Design review: an antibody Fv against a Naegleria ubiquitin-like domain

The target is a ubiquitin-like domain-containing protein from Naegleria.

Target sequence: MSMYVRIKQFKTTIFLHCDPIDTVLQLKERIKQLLNISEEHQRLYAVVGDDELQNDATLEELKIANDAVLYLTRFNEESQTWENINIPQPASDYDDQNEEED

Starting Fv, with heavy (HC) and light (LC) chains each numbered sequentially: VH: QVQLVQSGAEVKKPGASVKVSCRASGYTFLLYFISWVRQAPGQGLEWMGWIAAYYGYADYSQKLQGRVTMTTDTSTNTVYMELRTLQSDDTAVYYCARQPIIYDDDSDYNGLDVWGQGTTVTVSS VL: DVVMTQSPLSLPVTLGQPASISCRSSQSFDNEDDLNYFNWFQQGPGQSPRRLIYKISNRASGVPDRFSGSGSGTDFTLKISRVEAEDVGVYYCMQSLKLPFTFGGGTKVEIK

Predicted starting complex, target first:
């Protein structure tokens, strides 16, 4: 009955195993164990531009499927601001094969 | 340094089971998946599934679903792969290989960077 | 399942000459993040596979600079600029973009 999600935080990816009945808060608890970020300093998003996922909702209620991508942003305590979501860039051009021109 | 050491070769009859071990050392065991990949004689590589050492959760290829079980023993940093109801076409070399649970696009690899030495399993009547 | 199709299946090469191996994926790698999920492996005779190229074009640690990778979308290429005796073996592309992870059928490089 296990599933996993891909948690994307800027350029870091986490493969996080979970259960459809897990709440968003329970995901944040596991992210805390892996990254040492307290739950209140985490925001999770299923869709870029939507509201953050609420802690008491389950993955099943949110219709989050196996292998789904979720976006994580952290609260920066020094600046007292939240990170922005890092949007993946298209990998469309082959003409020079280096990574600086994506 | 970083090593995956597998158990020795096995000879089995059809209908039996085999359990292959993969012992990890030289790195933080809990932060990696262990994938299992097999290779039949003269054939290519086939991914069987993986297990996350931290949680013990596994994902299996659909072809093997119901016949394969992967488990961990965190006290010995060891992963086990058990394949049940063996048939002759399960004859292969079985490899374990690690893959990070957390990786950074700029500086890390998402691939199978360290492989075990392989375990030959022969299924013959 | 994502199908990875390699060509040629067998590649006899004269020592010191170049070699080129193609891999085509049934799933397109459309985003920069997707590139993380394409790798090349080398398997010498009687050996375990080893990682050769990650993220399409980056050489793994200890891989000589005569190996290079390129590609985008569905079409990828591994090149060896000057084949040496130690390069004999089978080369596999692999995708880890979608479960189940899949390998190409392999390309056997041998000295003729």
């Amino acid at each position: 009955m296990s599933m996993y999600v891909r948690i994307k935080q800027f350029k870091t990816t986490i493969f996080l195993h979970c259960d459809p009945i897990d709440t968003v808060l329970q995901l944040k608890e596991r992210i805390k164990q892996l990254l040492n970020i307290s739950e209140e300093h985490q925001r999770l998003y299923a869709v870029v531009g939507d509201d953050e996922l609420q802690n008491d909702a389950t993955l099943e209620e949110l219709k989050i499927a196996n292998d789904a991508v979720l976006y994580l942003t952290r609260f920066n305590e020094e600046s007292q601001t939240w990170e922005n979501i890092n949007i993946p860039q298209p990998a469309s051009d082959y003409d020079d094969q280096n990574e600086e021109e994506d | 340094q970083v090593q995956l050491v597998q158990s020795g070769a096995e000879v089995k009859k059809p209908g039996a089971s085999v359990k292959v071990s993969c012992r990890a050392s030289g790195y933080t065991f809990l932060l990696y998946f262990i994938s299992w990949v097999r290779q039949a004689p003269g054939q290519g590589l086939e991914w069987m599934g993986w297990i996350a050492a931290y949680y013990g959760y596994a994902d299996y290829s659909q072809k093997l679903q119901g016949r394969v079980t992967m488990t961990t023993d965190t006290s010995t940093n060891t992963v086990y792969m058990e394949l049940r109801t063996l048939q002759s076409d399960d004859t292969a070399v079985y490899y374990c290989a690690r893959q990070p649970i957390i990786y950074d696009d700029d500086s890390d690899y998402n691939g199978l960077d360290v492989w075990g030495q392989g375990t030959t399993v022969t299924v013959s009547s | 399942d994502v199908v990875m199709t390699q060509s040629p299946l067998s590649l006899p090469v004269t020592l010191g000459q170049p070699a080129s191996i193609s891999c085509r994926s049934s799933q397109s790698f459309d985003n920069e993040d997707d590139l993380n999920y394409f790798n090349w492996f080398q398997q010498g005779p009687g050996q375990s596979p080893r990682r050769l190229i990650y993220k399409i074009s980056n050489r793994a640690s200890g891989v000589p600079d005569r190996f290079s990778g390129s590609g985008s979308g569905t079409d990828f290429t591994l090149k060896i600029s000057r084949v040496e005796a130690e390069d004999v073996g089978v080369y596999y592309c692999m995708q880890s973009l979608k479960l189940p992870f899949t390998f190409g059928g392999g390309t056997k490089v041998e000295i003729k």

Every structure and every effect on binding described here comes from computation, not experiment.

1. After HC W50→F, the binder is predicted to hold the target about as tightly as the starting design, which remains the baseline. In CDR-H2, the tryptophan rests against target F15. Phenylalanine keeps that contact and also reaches target H17, so a smaller aromatic ring seems sufficient here.

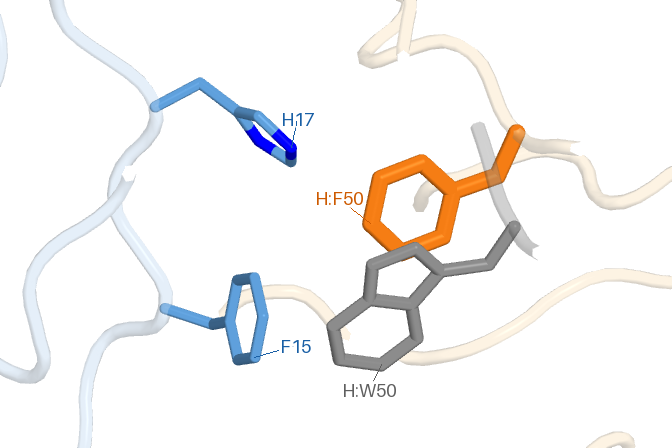
HC W50→F beside target F15 and H17, with the old side chain gray, the new one orange and target residues blue. The close-ups each come from a single predicted structure, whose polar contacts are dashed; the discussion ignores those that don't recur across predictions.

2. For LC L99→E, in CDR-L3, predicted binding holds. Glutamate lies against target Y4 as leucine does, probably through its carbon stem. HC contacts rearrange, with W50 reaching target Y4 and D59 losing its hydrogen bond to target H17. The baseline keeps leucine.

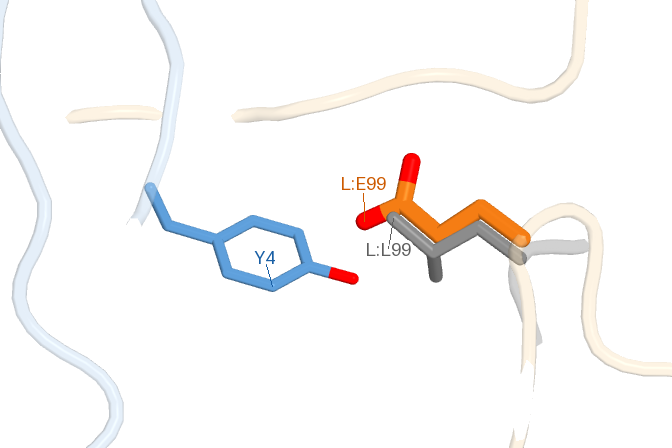
LC L99→E beside target Y4.

3. Should the binder carry LC D33→E, its affinity is expected to hold steady. The CDR-L1 aspartate forms a salt bridge with target K8 and touches target P88, whereas the longer glutamate only rests against K8. This bridge appears dispensable, and the edit is not kept.

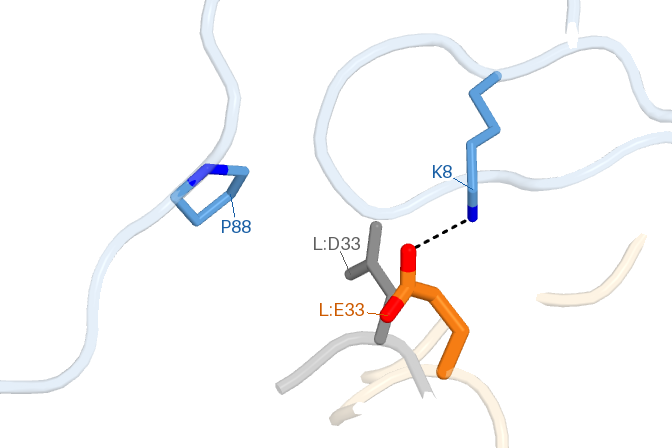
LC D33→E with target K8 and P88.

4. The HC I101→M variant's modelled engagement with the target remains steady. This CDR-H3 residue hydrogen-bonds to target F15 backbone to backbone, which either side chain allows. Methionine adds contact with L34 on the target's helix, to no clear benefit, so isoleucine stays.

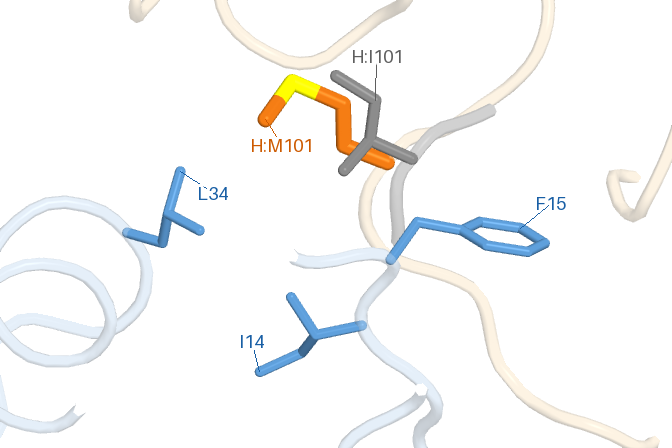
HC I101→M with target I14, F15 and L34.

5. Modelling suggests that, with HC F33→L, the binder retains its affinity. Leucine covers target F15 and H17 as the CDR-H1 phenylalanine does, suggesting that nonpolar bulk matters more here than a ring. Nearby contacts come and go, and the baseline is unchanged.

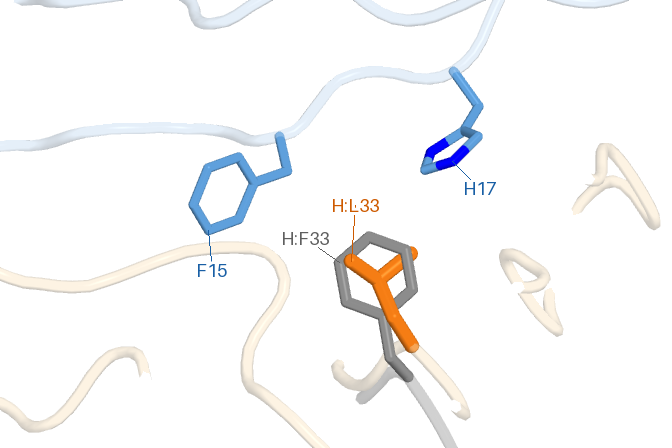
HC F33→L beside target F15 and H17.

6. With HC D104→L and LC K98→H, the binder is predicted to grip the target better. In CDR-H3, the aspartate only grazes target K11 and T12, while leucine settles against K11, whose long stem offers a nonpolar surface. In CDR-L3, lysine has no lasting partner, while histidine touches and hydrogen-bonds to target D67. LC E32 also gains hydrogen bonds to target S92, though LC Y37 loses its bond to target R6. Either edit could account for the gain, and both enter the baseline.

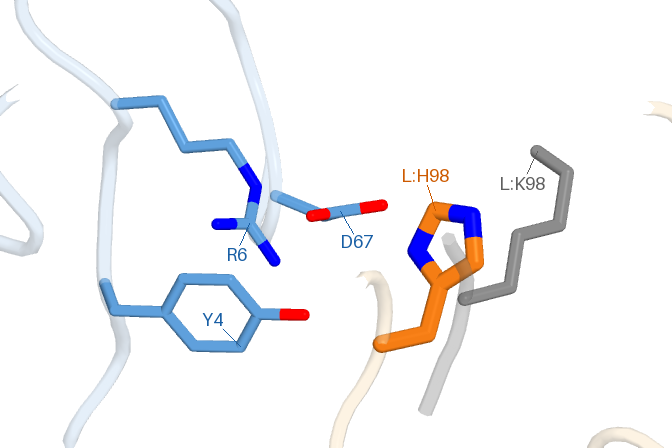
LC K98→H with target Y4, R6 and D67.

7. After HC Y54→S and LC L99→R, the binder is predicted to hold on more loosely than the baseline. In CDR-H2, tyrosine skims target Q33, while serine touches target L34. Arginine keeps the leucine's contact with target Y4, gives up F15 and hydrogen-bonds to S2. The pose shifts, and HC I102 leaves target T12. The new bonds apparently fail to offset the rearrangement, but neither edit can be blamed alone. Both are dropped.

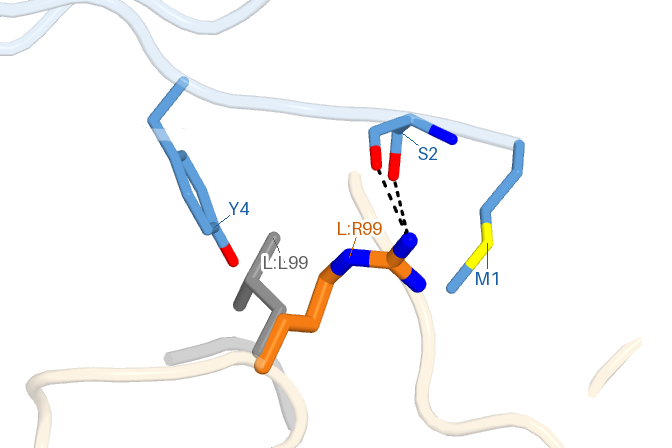
LC L99→R with target M1, S2 and Y4, the old binder overlaid on the new pose.

8. For HC Y103→E, predicted binding worsens sharply. The CDR-H3 backbone bond to target T13 survives, and glutamate even touches target F15, while LC E32 loses its bonds to target S92. These contacts do not readily explain so large a fall. One possibility is that a carboxylate is costly to shield from water beside F15. Tyrosine stays.

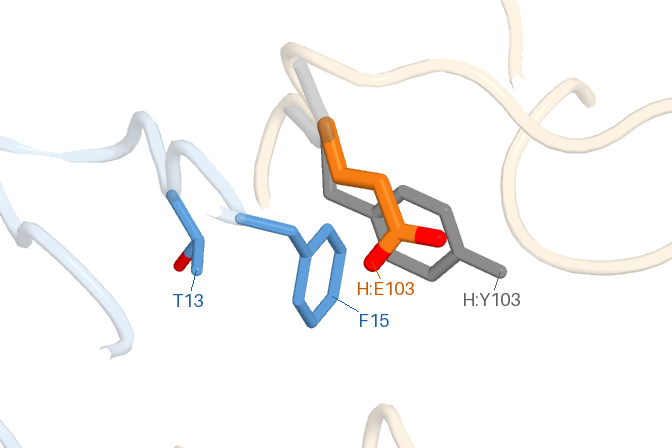
HC Y103→E beside target T13 and F15.

9. Should the binder carry HC Y55→D, its affinity is expected to rise. The CDR-H2 tyrosine only brushes target R30, Q33 and L34, whereas aspartate hydrogen-bonds to target H17. The pose shifts, and neighbouring HC Y54 now engages target H17 and R30, while HC F33 and D59 let go of H17. The short acceptor may help both through its own bond and by making room for the adjacent ring. The edit joins the baseline.

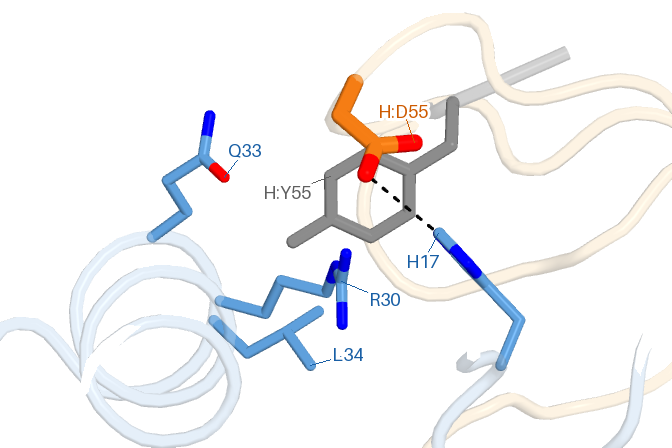
HC Y55→D with target H17, R30, Q33 and L34.

10. The HC Y54→K variant's modelled engagement fades markedly. In this baseline, the tyrosine hydrogen-bonds to target H17 and spans R30, Q33 and L34 on the helix. Lysine retains only L34. The pose moves, and HC D105 loses its salt bridge to target K8 and its hydrogen bond to T13. A narrow, positive side chain is probably a poor substitute for a broad ring near target R30. The edit is discarded.

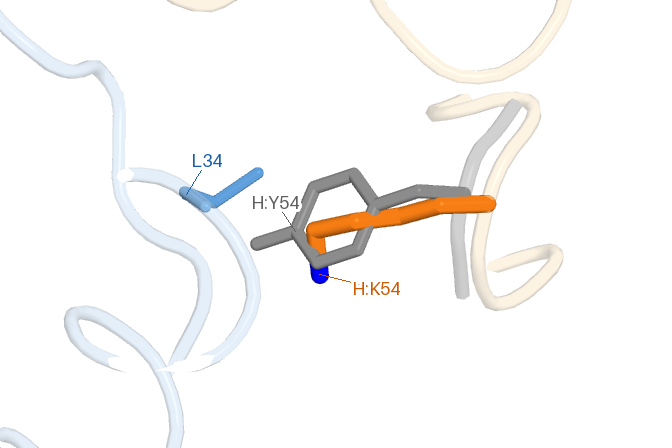
HC Y54→K beside target L34, the old binder overlaid on the new pose.

11. Modelling suggests that, with HC L30→K, the binder gains affinity. The CDR-H1 leucine makes only glancing contact with target L34, while lysine hydrogen-bonds to the backbone of target Q33. Carbonyls near the end of a helix are natural partners for an amine, which may explain the gain. HC F33 and W50 also pick up target Y4, although LC D33 and D34 lose salt bridges to target R6. The baseline takes this edit.

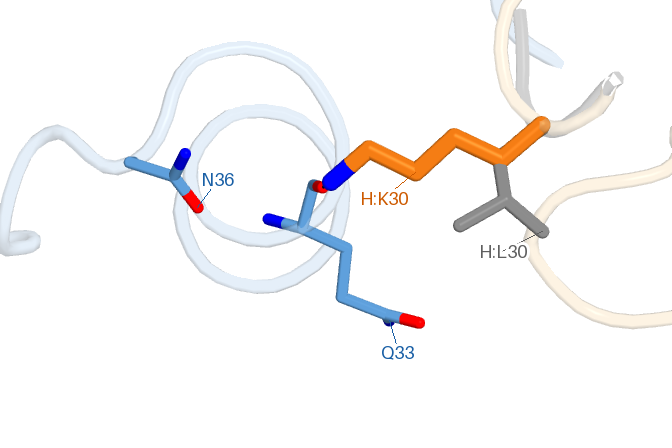
HC L30→K with target Q33 and N36.

12. With HC I102→T, the binder is predicted to grip the target far worse. The CDR-H3 isoleucine fits against target I14, L34 and L35, a hydrophobic patch where strand meets helix. Threonine reaches only I14. Smaller and more polar, it probably leaves the patch underfilled, and isoleucine is retained.

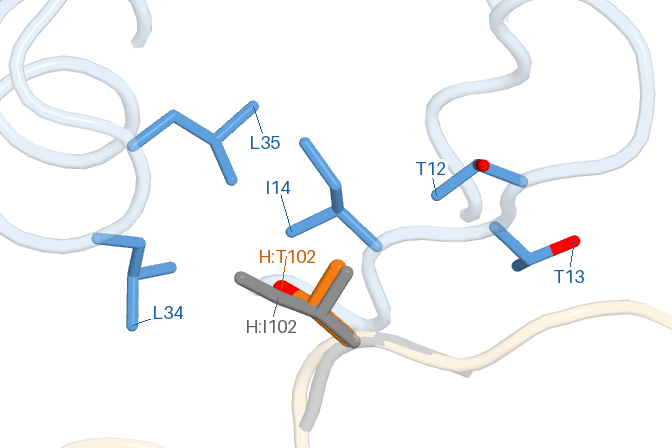
HC I102→T with target T12, T13, I14, L34 and L35.

13. After HC Y57→H, the binder is predicted to hold on about as tightly as the baseline. Histidine preserves the CDR-H2 tyrosine's hydrogen bond to target S2 and its contact with target H17, but no longer lies against S2. Either polar ring seems adequate, and the baseline stands.

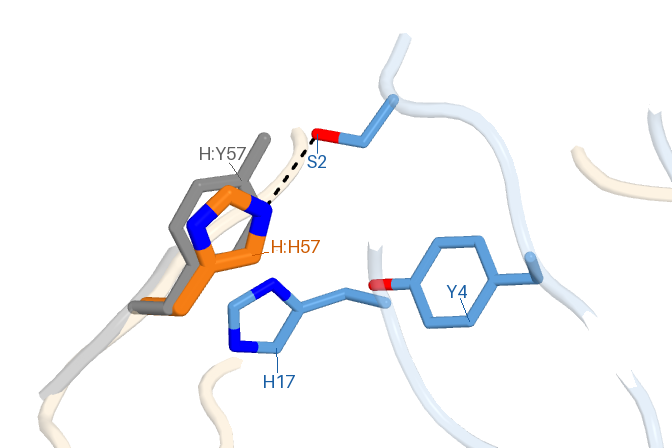
HC Y57→H with target S2, Y4 and H17, the old binder overlaid on the new pose.

14. For HC D55→K together with HC I102→T, predicted binding worsens greatly. Lysine gives up the aspartate's hydrogen bond to target H17 and merely grazes Q33. Threonine touches target I14 and L35 but misses L34, and HC F33 and W50 lose their hold on target Y4. HC I102→T alone causes a large predicted loss in variant 12, so the lysine's share is unknown. Neither edit is kept.

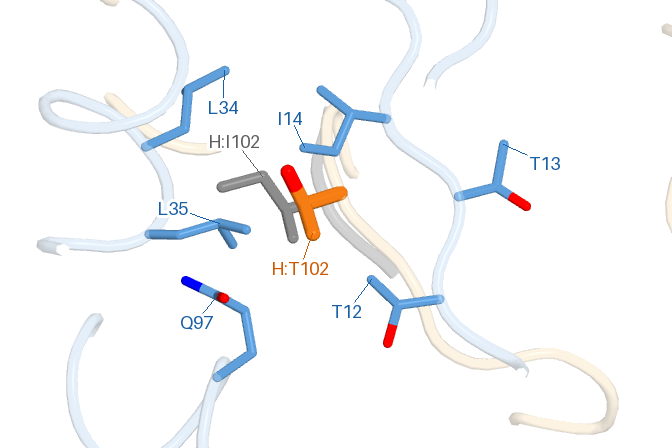
HC I102→T with target T12, T13, I14, L34, L35 and Q97, the old binder overlaid on the new pose.

15. Should the binder carry HC L31→M, its affinity is expected to fall. Both side chains at this CDR-H1 position touch target L34, but with methionine, HC I102 loses L34 and HC W47 loses target M1. The longer, more flexible chain may disturb the fit around the helix. Leucine stays.

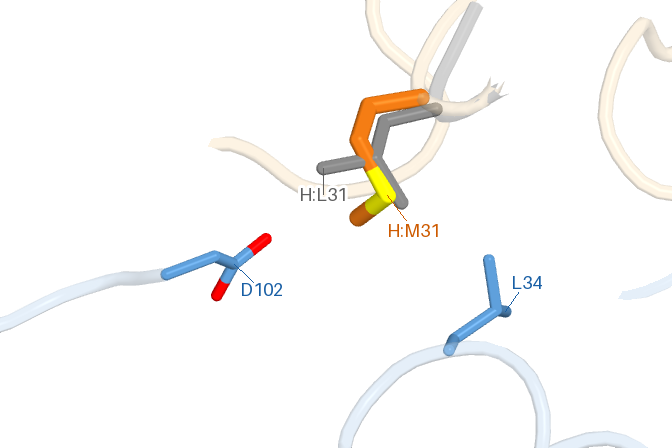
HC L31→M with target L34 and D102, the old binder overlaid on the new pose.

16. The LC S96→I variant's modelled engagement remains steady. Serine and isoleucine alike sit at the margin of target R6, so the added bulk in CDR-L3 finds little to cover. HC D106 gains a salt bridge to target K11 without evident benefit, and the baseline is unchanged.

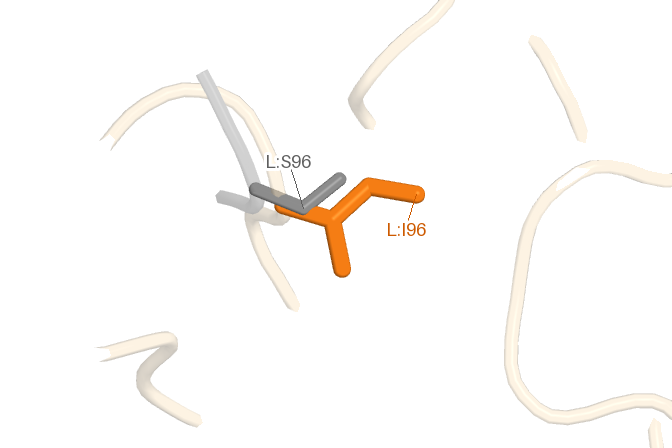
LC S96→I, with no target residue near enough to be drawn.

The best design is variant 11, which carries HC L30→K, HC Y55→D, HC D104→L and LC K98→H. It is predicted to bind far better than the start, with a confidently modelled interface.

Final sequence: VH: QVQLVQSGAEVKKPGASVKVSCRASGYTFKLYFISWVRQAPGQGLEWMGWIAAYDGYADYSQKLQGRVTMTTDTSTNTVYMELRTLQSDDTAVYYCARQPIIYLDDSDYNGLDVWGQGTTVTVSS VL: DVVMTQSPLSLPVTLGQPASISCRSSQSFDNEDDLNYFNWFQQGPGQSPRRLIYKISNRASGVPDRFSGSGSGTDFTLKISRVEAEDVGVYYCMQSLHLPFTFGGGTKVEIK

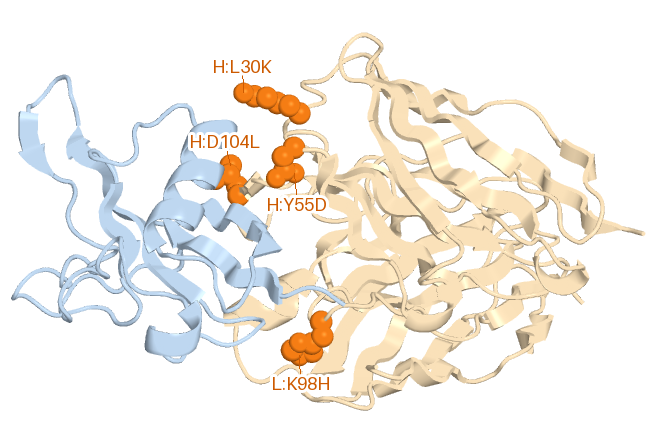
The final complex, with the target pale blue, the binder pale orange and side chains that differ from the start as orange spheres.

The predictions favor a binder that runs CDR-H3 along the target's strand, with backbone bonds from HC I101, Y103 and D105 to target F15, T13 and K11, and that covers the adjoining helix. They favor a large aliphatic side chain at HC 102 for target I14, L34 and L35, leucine at HC 31 against L34, and tyrosine at HC 103. Around this core, they favor tyrosine at HC 54 across the helix, a short acceptor at HC 55 for target H17, and lysine at HC 30 for the backbone of target Q33. HC L104 and LC H98 are supported only as a pair, and of these only the histidine keeps a steady contact in the final model, with target D67.

The contacts around target S2, Y4 and F15 look more forgiving. HC 33, 50 and 57 accept similar side chains and LC 99 accepts glutamate, though all were tried singly and none improves predicted binding. The changes to avoid are threonine at HC 102, glutamate at HC 103, lysine at HC 54 and, less severely, methionine at HC 31.